Biochemist: The target is 2-hydroxy-6-oxo-6-phenylhexa-2,4-dienoate hydrolase from Enterobacterales.

Target sequence: MESFFSTTANCRVRWLDLPGSGTPLVFVHGLGCASSYEYPRVVADKNFSGRRAILIDLPGYGYSEKPRDFSYSIKEQAQVVAELIGHLKLEKYFLYGHSMGGSICIEAAELSTANLSGLIVSEPNFHPGGGFFSQQICSVSEANYVSELHNTMIKNESGPWSGSLAAAAPWAVWRGAESMIKGNHWLTIFAQLEKPRSLIFGEQSLPDSDFTQVQNWGINTSVLAECGHCMSWENPAALAGALDSFCKQHE

Starting minibinder: MADFEKMSDEELMALAMMLIKEARKEDEDSDDGDGSINSDSRDLLKMIFFIIQILRDRNKHRFFSWFH

Computed backbone of the complex, before any changes:
């Protein structure tokens, strides 16, 4: 696993560079997740036709360092993603983010637009207010989340999120959730981006008013069969196919 | 205990969001944030986890549109 020192986070950030050809696709994970835990199964799928893949573990998650003094804000995590792109000297890249990672990628796309070939987001946070889990996480102070609620959420989680959540720093999770609640106008930023972009939803997450709005604007949308929010786990083949198709179209 | 099993998914989600707000208020009203959740906040959180379990059971652990 490769690493670099992020001056934004003041820590070492780790990533996987999975070998392949063509314009690389950079994967950015969601809250309490890790790209190294999640996306190898998508990249290894036969529907993902040998494209180079860069799987960042954000500061606070997975194999990356977990400094107490970093903000873990969406804005600064987007700066870390942009730093990795610059460190790798990517002249062209695709950017993919899921959930919180979608919001991070929307902001990162604004920081590094010239070299961006396209942006793909799956079930992103588009608005202030966060989602159910970010609200639940922030139902207590950071101190009380770190000491008690983080472990309680892990124990009550029956899905694969429990593993990556256990590997995450609880202060990173709480501050990430807080930043999601404060939010930004990510739907507007996504819609106005002057690059190819796509919105992916799992079939079981529909109907969704933001999905309908994006579709009505004529922006590319995809629906993955037989999955909901945790699409990389529930239907990795469909996700691999949707990502590969978009990248081929806009390479 | 309220009969959550008779409520729709939309009603359960609205209730869970209301309980989250109450838990936040109760936690903020605590005398200190010394890393211990008070008993009233903890009771609200237990109800929230119970609602989540009902929603997951109804949706075969695949109902995630609520989570972003």
């Amino acid at each position: 696993m490769e690493s670099f020192f992020s001056t934004t986070a003041n820590c070492r950030v780790r990533w996987l560079d999975l070998p392949g050809s063509g314009t690389p696709l950079v994967f950015v994970h969601g809250l309490g997740c890790a790209s190294s835990y999640e996306y190898p199964r998508v990249v290894a799928d036969k529907n993902f036709s040998g494209r180079r893949a860069i799987l960042i573990d954000l500061p606070g998650y997975g194999y990356s360092e977990k400094p107490r003094d970093f903000s873990y804000s969406i804005k600064e995590q987007a700066q870390v993603v942009a730093e990795l792109i610059g460190h790798l000297k990517l002249e062209k890249y695709f950017l993919y983010g899921h959930s919180m990672g979608g919001s991070i990628c929307i902001e990162a796309a604004e920081l590094s637009t010239a070299n961006l070939s396209g942006l793909i987001v799956s079930e992103p946070n588009f608005h202030p207010g966060g989602g159910f889990f970010s609200q639940q996480i922030c139902s207590v102070s950071e101190a009380n989340y770190v000491s008690e609620l983080h472990n309680t959420m892990i124990k009550n989680e029956s899905g694969p999120w429990s593993g990556s959540l256990a590997a995450a720093a609880p202060w990173a999770v709480w501050r990430g959730a807080e930043s999601m609640i404060k939010g930004n106008h990510w739907l507007t930023i996504f819609a106005q981006l002057e690059k190819p972009r796509s919105l992916i939803f799992g079939e079981q997450s529909l109907p969704d008013s933001d999905f309908t709005q994006v579709q009505n604007w004529g922006i590319n949308t995809s629906v993955l069969a037989e999955c909901g929010h945790c699409m990389s786990w529930e239907n990795p083949a469909a996700l691999a196919g949707a990502l590969d198709s978009f990248c081929k179209q806009h390479e | 205990m309220a009969d959550f099993e008779k409520m729709s998914d939309e009603e359960l989600m609205a209730l869970a969001m209301m309980l989250i707000k109450e838990a936040r208020k109760e936690d903020e009203d605590s005398d200190d944030g010394d890393g211990s959740i008070n008993s009233d906040s903890r009771d609200l959180l237990k109800m929230i986890f119970f609602i989540i379990q009902i929603l997951r059971d109804r949706n075969k652990h695949r109902f995630f549109s609520w989570f972003h």

Structural biologist: Every structure and binding outcome we discuss is a computed prediction, not a measurement.

Biochemist: Round one puts Arg62Lys, Phe64Tyr and Phe67Lys into the binder's third helix. What happens?

Structural biologist: Predicted binding is reduced, so the starting design remains our reference, the best so far. Arg62 and Phe67 lie against the target's Gln204 and Phe132, but the variant docks differently, with no stable contact at any substituted position. Replacing a ring with a charge beside Phe132 may contribute.

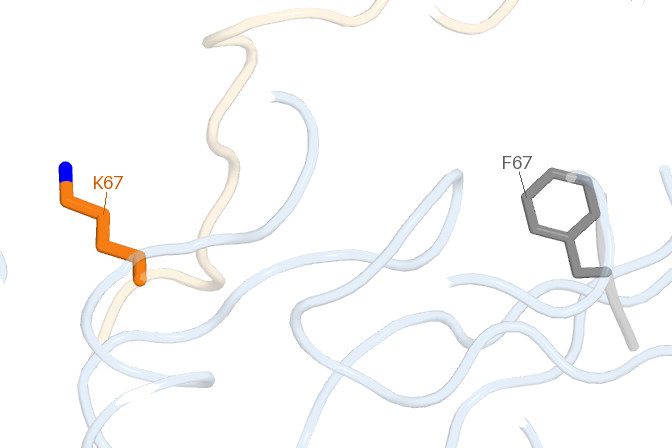
Phe67Lys, with the old binder overlaid on the new pose and no target residue near enough to draw; close-ups show old side chains gray, new ones orange and target residues blue. Dashes in these pictures mark polar contacts in a single prediction; only those that persist from model to model count as bonds in the text.

Biochemist: What about Ile48Trp, Phe49Leu and Ile52Leu in the second helix?

Structural biologist: Predicted binding is greatly reduced, and no reliable pose emerges. In the reference, Phe49 covers the target's Leu149, Thr152, Met153 and Asn156, Ile52 meets Phe132, and Ile48 grazes Phe132 and Gln136. Tryptophan may be too bulky there, though it isn't tested alone.

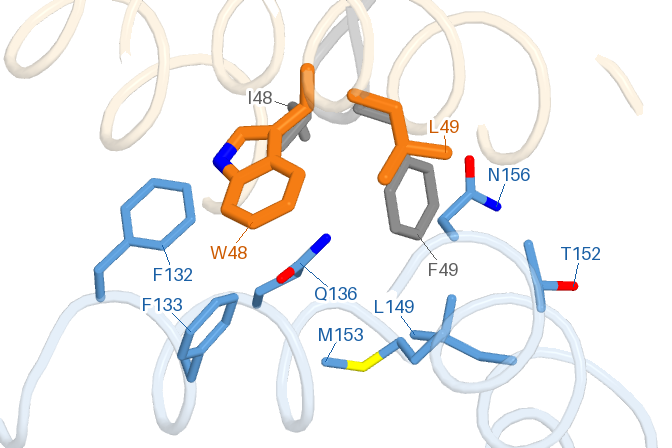
Phe49Leu and Ile48Trp, overlaid on the earlier pose, near target Phe132, Gln136, Leu149 and Met153.

Biochemist: Round three pairs Ile37Leu, in the loop after the first helix, with His68Arg at the C-terminus.

Structural biologist: Predicted binding is improved, making this the reference. His68 rests against the target's Glu123 and His229, whereas the longer, positive arginine forms salt bridges with Asp208 and Asp210 and hydrogen-bonds to Pro124's backbone. That plausibly drives the gain. Leu37 keeps isoleucine's packing on Val140, Asn144 and Glu148 but leaves Leu149, which the binder's Leu45 picks up.

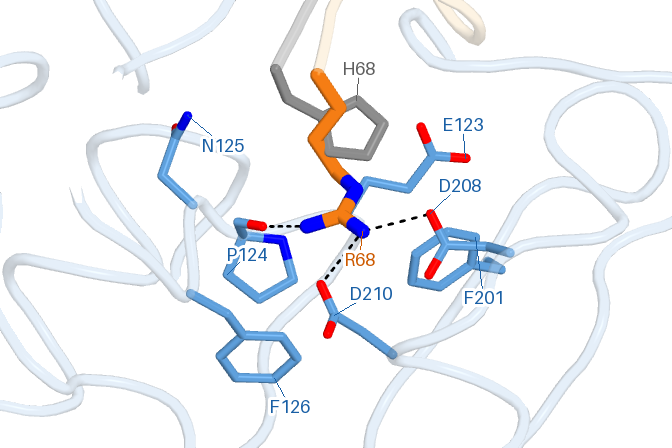
His68Arg with target Glu123, Pro124, Phe201, Asp208 and Asp210.

Biochemist: And Asp27Met in the first helix, with Gly35Gln in the loop?

Structural biologist: That pair reduces predicted binding. Asp27 hydrogen-bonds to the target's Asn144 and the backbone of Ser141; methionine offers only packing. The binder's Arg24 also loses its bonds to Gln135 and Ser139. Position 35 keeps its backbone bond to the target's Ser147, so I suspect the methionine.

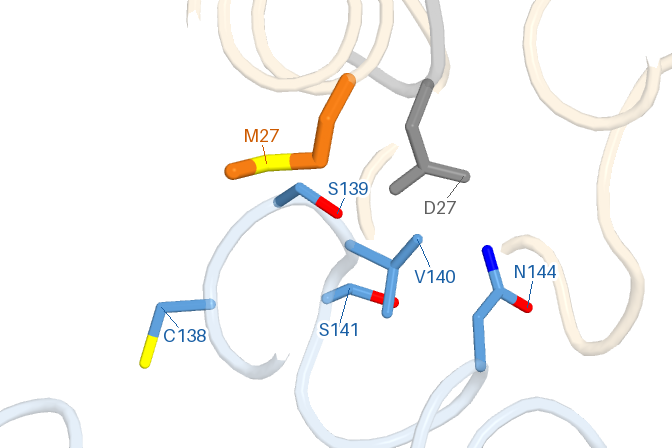
Asp27Met with target Val140, Ser141 and Asn144.

Biochemist: Round five spans all three helices and the loop: Ile20Phe, Leu37Asn, Phe49Tyr and Ser65Leu.

Structural biologist: Here predicted binding is sharply reduced, with no dependable pose. Ile20 normally nestles against the target's Phe132, Gln135 and Gln136, where a ring might not fit. Positions 37 and 49 become more polar at partly hydrophobic sites, and Ser65 grows beside the target's Ser205. Any of these could matter.

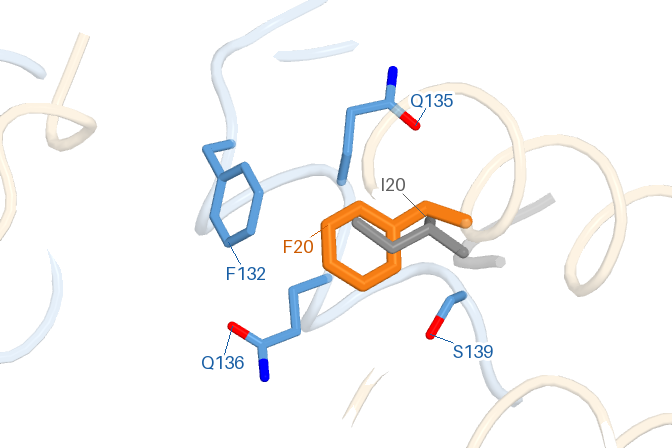
Ile20Phe with target Phe132, Gln135, Gln136 and Ser139.

Biochemist: How do Leu45Ile and Ile48Val in the second helix fare with Phe64Leu in the third?

Structural biologist: Predicted binding is reduced. Ile45 only brushes the target's Leu149, where leucine packs properly, and position 48 stays marginal. Phe64's ring now lies against the target's Phe133, His229 and Cys230, contacts that leucine fails to hold. Hydrophobicity apparently needs the right shape too.

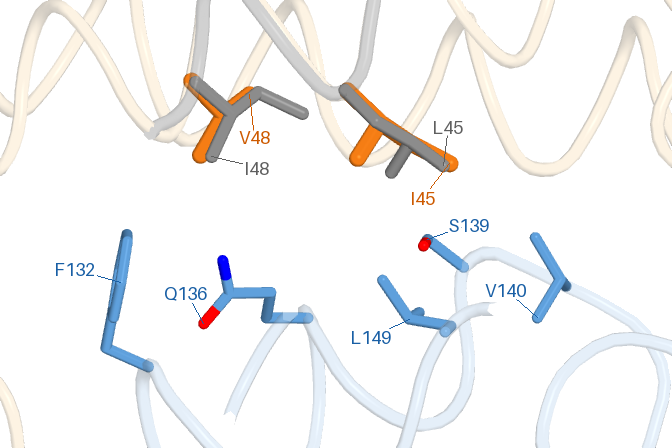
Leu45Ile and Ile48Val with target Phe132, Gln136, Val140 and Leu149.

Biochemist: Round seven has Ala23Val in the first helix, Ile52Met in the second, and Arg62Asn and Phe64Tyr in the third.

Structural biologist: Together they improve predicted binding and become the reference. Val23 fills out a glancing contact with the target's Ser139, flexible Met52 reaches Phe133 as well as Phe132, and Asn62 stays against Gln204. Tyr64 retains the ring contacts and adds a hydrogen bond to Glu157. It also appears in round one's setback, so it guarantees nothing by itself.

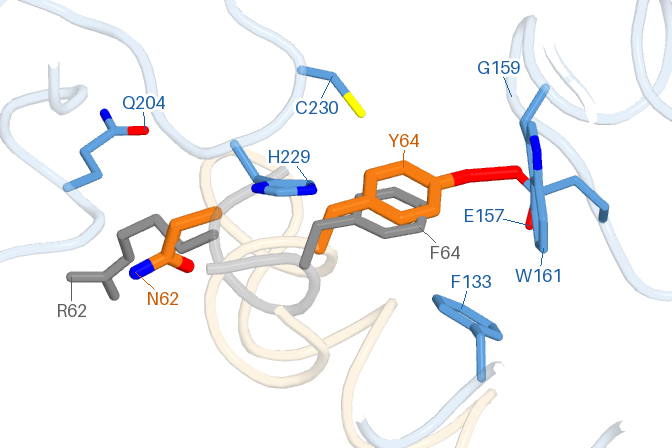
Phe64Tyr and Arg62Asn with target Phe133, Glu157, Gln204, His229 and Cys230.

Biochemist: What comes of Ile20Leu and Asp27Leu in the first helix, Ser36Asp in the loop and Phe67Tyr in the third helix?

Structural biologist: The result is reduced predicted binding. Leu20 keeps isoleucine's partners, but Leu27 loses aspartate's hydrogen bonds. Asp36 gives up serine's backbone bond to the target's Asn144 and sits near Glu148, probably repelling it. Tyr67 gains a backbone bond to the target's Phe132 while leaving Phe133.

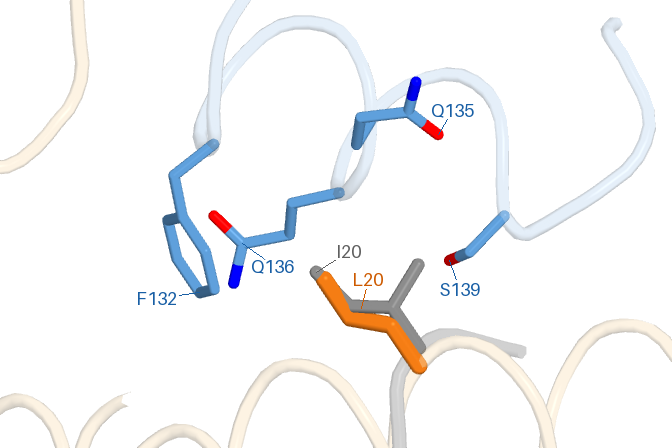
Ile20Leu with target Phe132, Gln135, Gln136 and Ser139.

Biochemist: Round nine tries Asp27Gln and, at the C-terminus, Arg68Lys.

Structural biologist: Predicted binding is essentially unchanged, and the reference stays. Gln27 loses the bond to the target's Ser141 but keeps the one to Asn144. Lys68 drops the Pro124 bond and some packing, yet still pairs with Asp208. Preserving a hydrogen-bonding group at 27 and a positive charge at 68 seems sufficient.

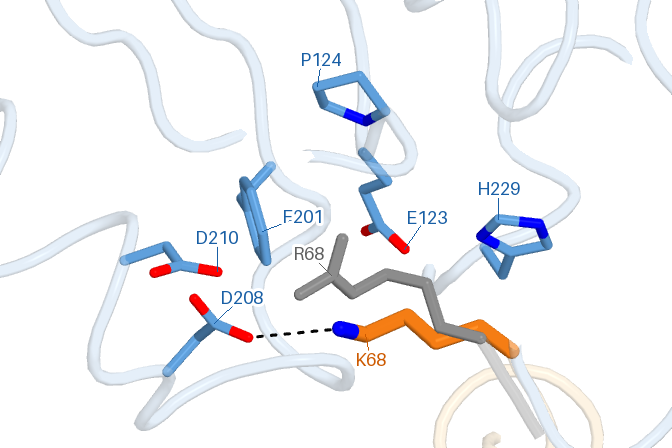
Arg68Lys with target Pro124, Asp208, Asp210 and His229.

Biochemist: And Phe49Val with Arg56Met, both in the second helix?

Structural biologist: Predicted binding is about unchanged, but the binder docks differently. Phe49's patch around the target's Leu149 and Arg56's salt bridge to Glu157 are abandoned. Instead, Val49 meets the target's Pro40 and Arg41, and Met56 its Tyr37, Pro160 and Trp233. That hardly shows the old residues are dispensable in the reference pose, which we keep.

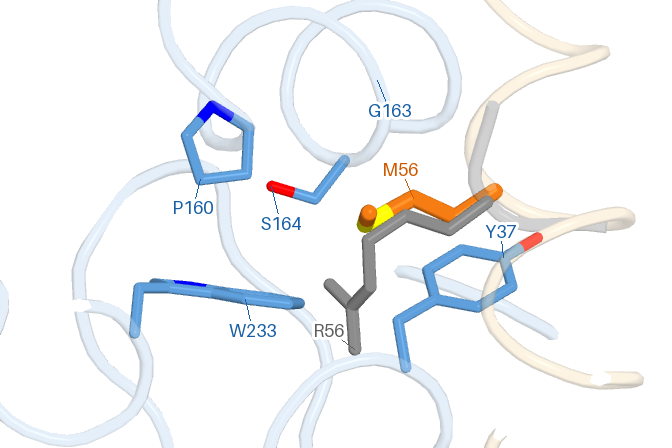
Arg56Met, with the old binder overlaid on the new pose, near target Tyr37, Pro160 and Trp233.

Biochemist: Round eleven changes the first helix with Met17Arg, Ile20Val and Arg24Leu.

Structural biologist: They leave predicted binding roughly unchanged and aren't adopted. Arg17 still touches the target's Phe132, though no longer Gln135, and the smaller Val20 keeps all of isoleucine's partners. Leu24 trades arginine's hydrogen bonds to Gln135 and Ser139 for packing on Ser139, so those bonds appear replaceable.

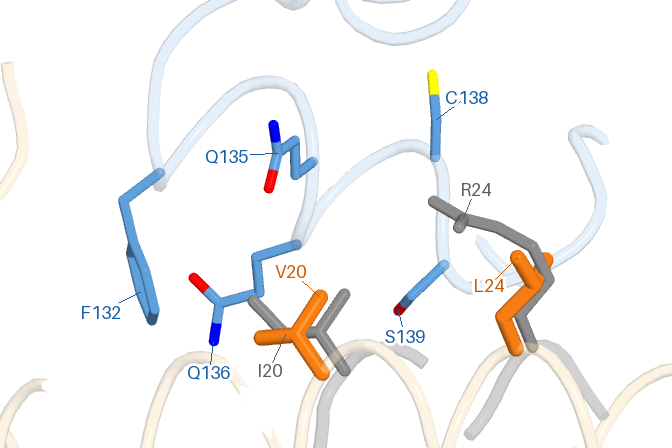
Ile20Val and Arg24Leu with target Phe132, Gln135, Gln136 and Ser139.

Biochemist: What if Met17Arg comes with Met52Leu in the second helix?

Structural biologist: Again predicted binding is practically unchanged, so the reference holds. Both positions stay on the target's Phe132, while Arg17 lets go of Gln135 and Leu52 of Phe133. Methionine's extra reach at 52 therefore looks optional.

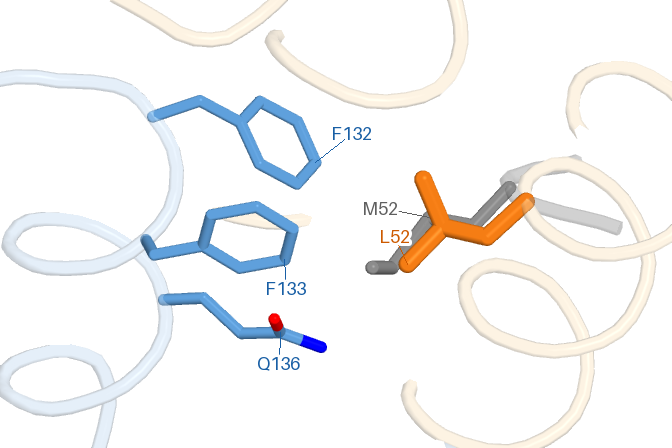
Met52Leu with target Phe132, Phe133 and Gln136.

Biochemist: Round thirteen combines Arg42Leu in the second helix with Arg68Gln.

Structural biologist: This time predicted binding is reduced. Leu42 loses the salt bridge to the target's Glu148 and finds no lasting replacement. Gln68 hydrogen-bonds to His229 but gives up the charge pairing with Asp208. Since lysine is tolerated at 68, lost charge is the likely cause, though I can't apportion it between the sites.

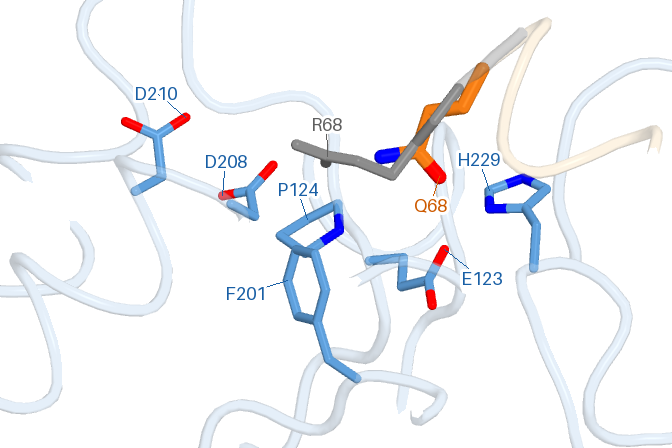
Arg68Gln with target Asp208, Asp210 and His229.

Biochemist: How about Leu37Ala in the loop, with Arg42Gln and Ile48Trp in the second helix?

Structural biologist: Predicted binding is much reduced, leaving no trustworthy pose to inspect. Alanine would shrink the packing on the target's Val140, and glutamine cannot form the salt bridge to Glu148. Trp48 accompanies a second collapse, which suggests crowding near the target's Phe132 and Gln136 without proving it.

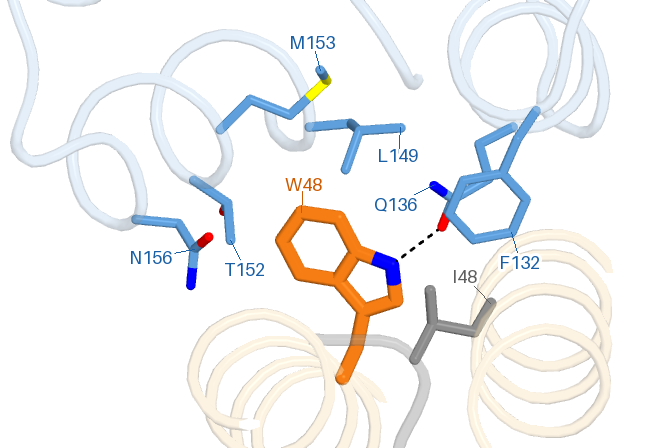
Ile48Trp with target Phe132, Gln136, Leu149 and Met153.

Biochemist: Round fifteen brings Ala16Leu in the first helix, and His61Arg and Trp66Met in the third.

Structural biologist: Predicted binding is improved, and this becomes the reference. Leu16 offers the target's Phe132 more hydrophobic surface than alanine, although the binder's Met13 loses that contact. His61 only skims the target, whereas Arg61 hydrogen-bonds to the backbone of its Pro207. Trp66 has no stable partner, but Met66 packs against the target's Phe132 and Phe133 and bonds with them backbone to backbone. The binder's Arg68 also regains Asp210. No single substitution can be credited.

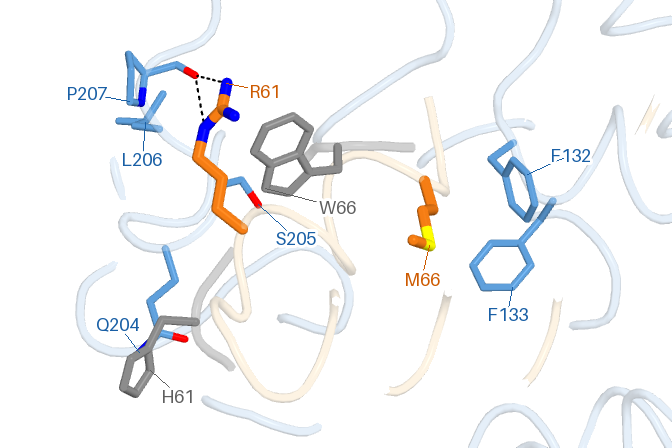
His61Arg and Trp66Met, with the old binder overlaid on the new pose, near target Phe132, Phe133 and Pro207.

Biochemist: Which design is best overall?

Structural biologist: That one, carrying the substitutions from rounds three, seven and fifteen. Its predicted binding is greatly improved over the start, with a confidently modelled interface.

Final sequence: MADFEKMSDEELMALLMMLIKEVRKEDEDSDDGDGSLNSDSRDLLKMIFFIMQILRDRNKRNFYSMFR

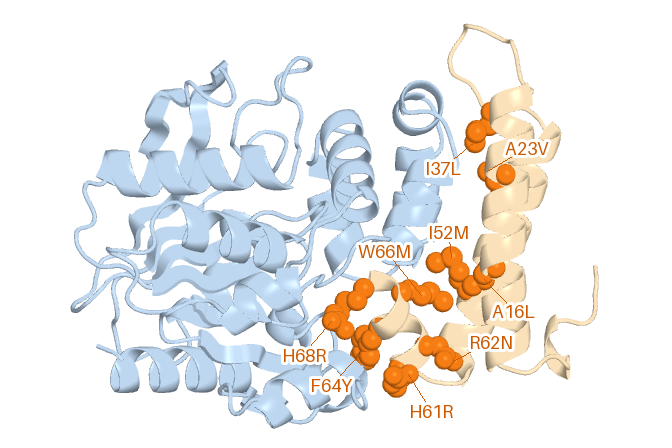
The final complex, with the target pale blue, the binder pale orange and side chains that differ from the start as orange spheres.

Biochemist: So what does this target want from a binder?

Structural biologist: The predictions favor hydrophobic side chains around its Phe132 and Phe133, supplied by binder Leu16, Ile20, Ile48, Met52, Phe63, Met66 and Phe67. Binder Leu37, Leu45 and Phe49 cover the neighbouring surface around target Val140, Leu149 and Met153. An aromatic ring is preferred at binder position 64, where tyrosine ends up beside target His229, hydrogen-bonded to Gln204 and Glu234.

Around that core, they favor positive residues facing the target's acids: binder Arg42 at Glu148, Arg56 at Glu157, and arginine or lysine at 68 near Asp208. Binder position 27 suits aspartate or glutamine, which can hydrogen-bond to target Asn144.

With the caveat that substitutions always come in groups, the predictions argue against large rings at binder positions 20 and 48, hydrophobic residues at 27, small or polar ones at 37, a negative charge at 36, and removing the positive charges at 42 and 68.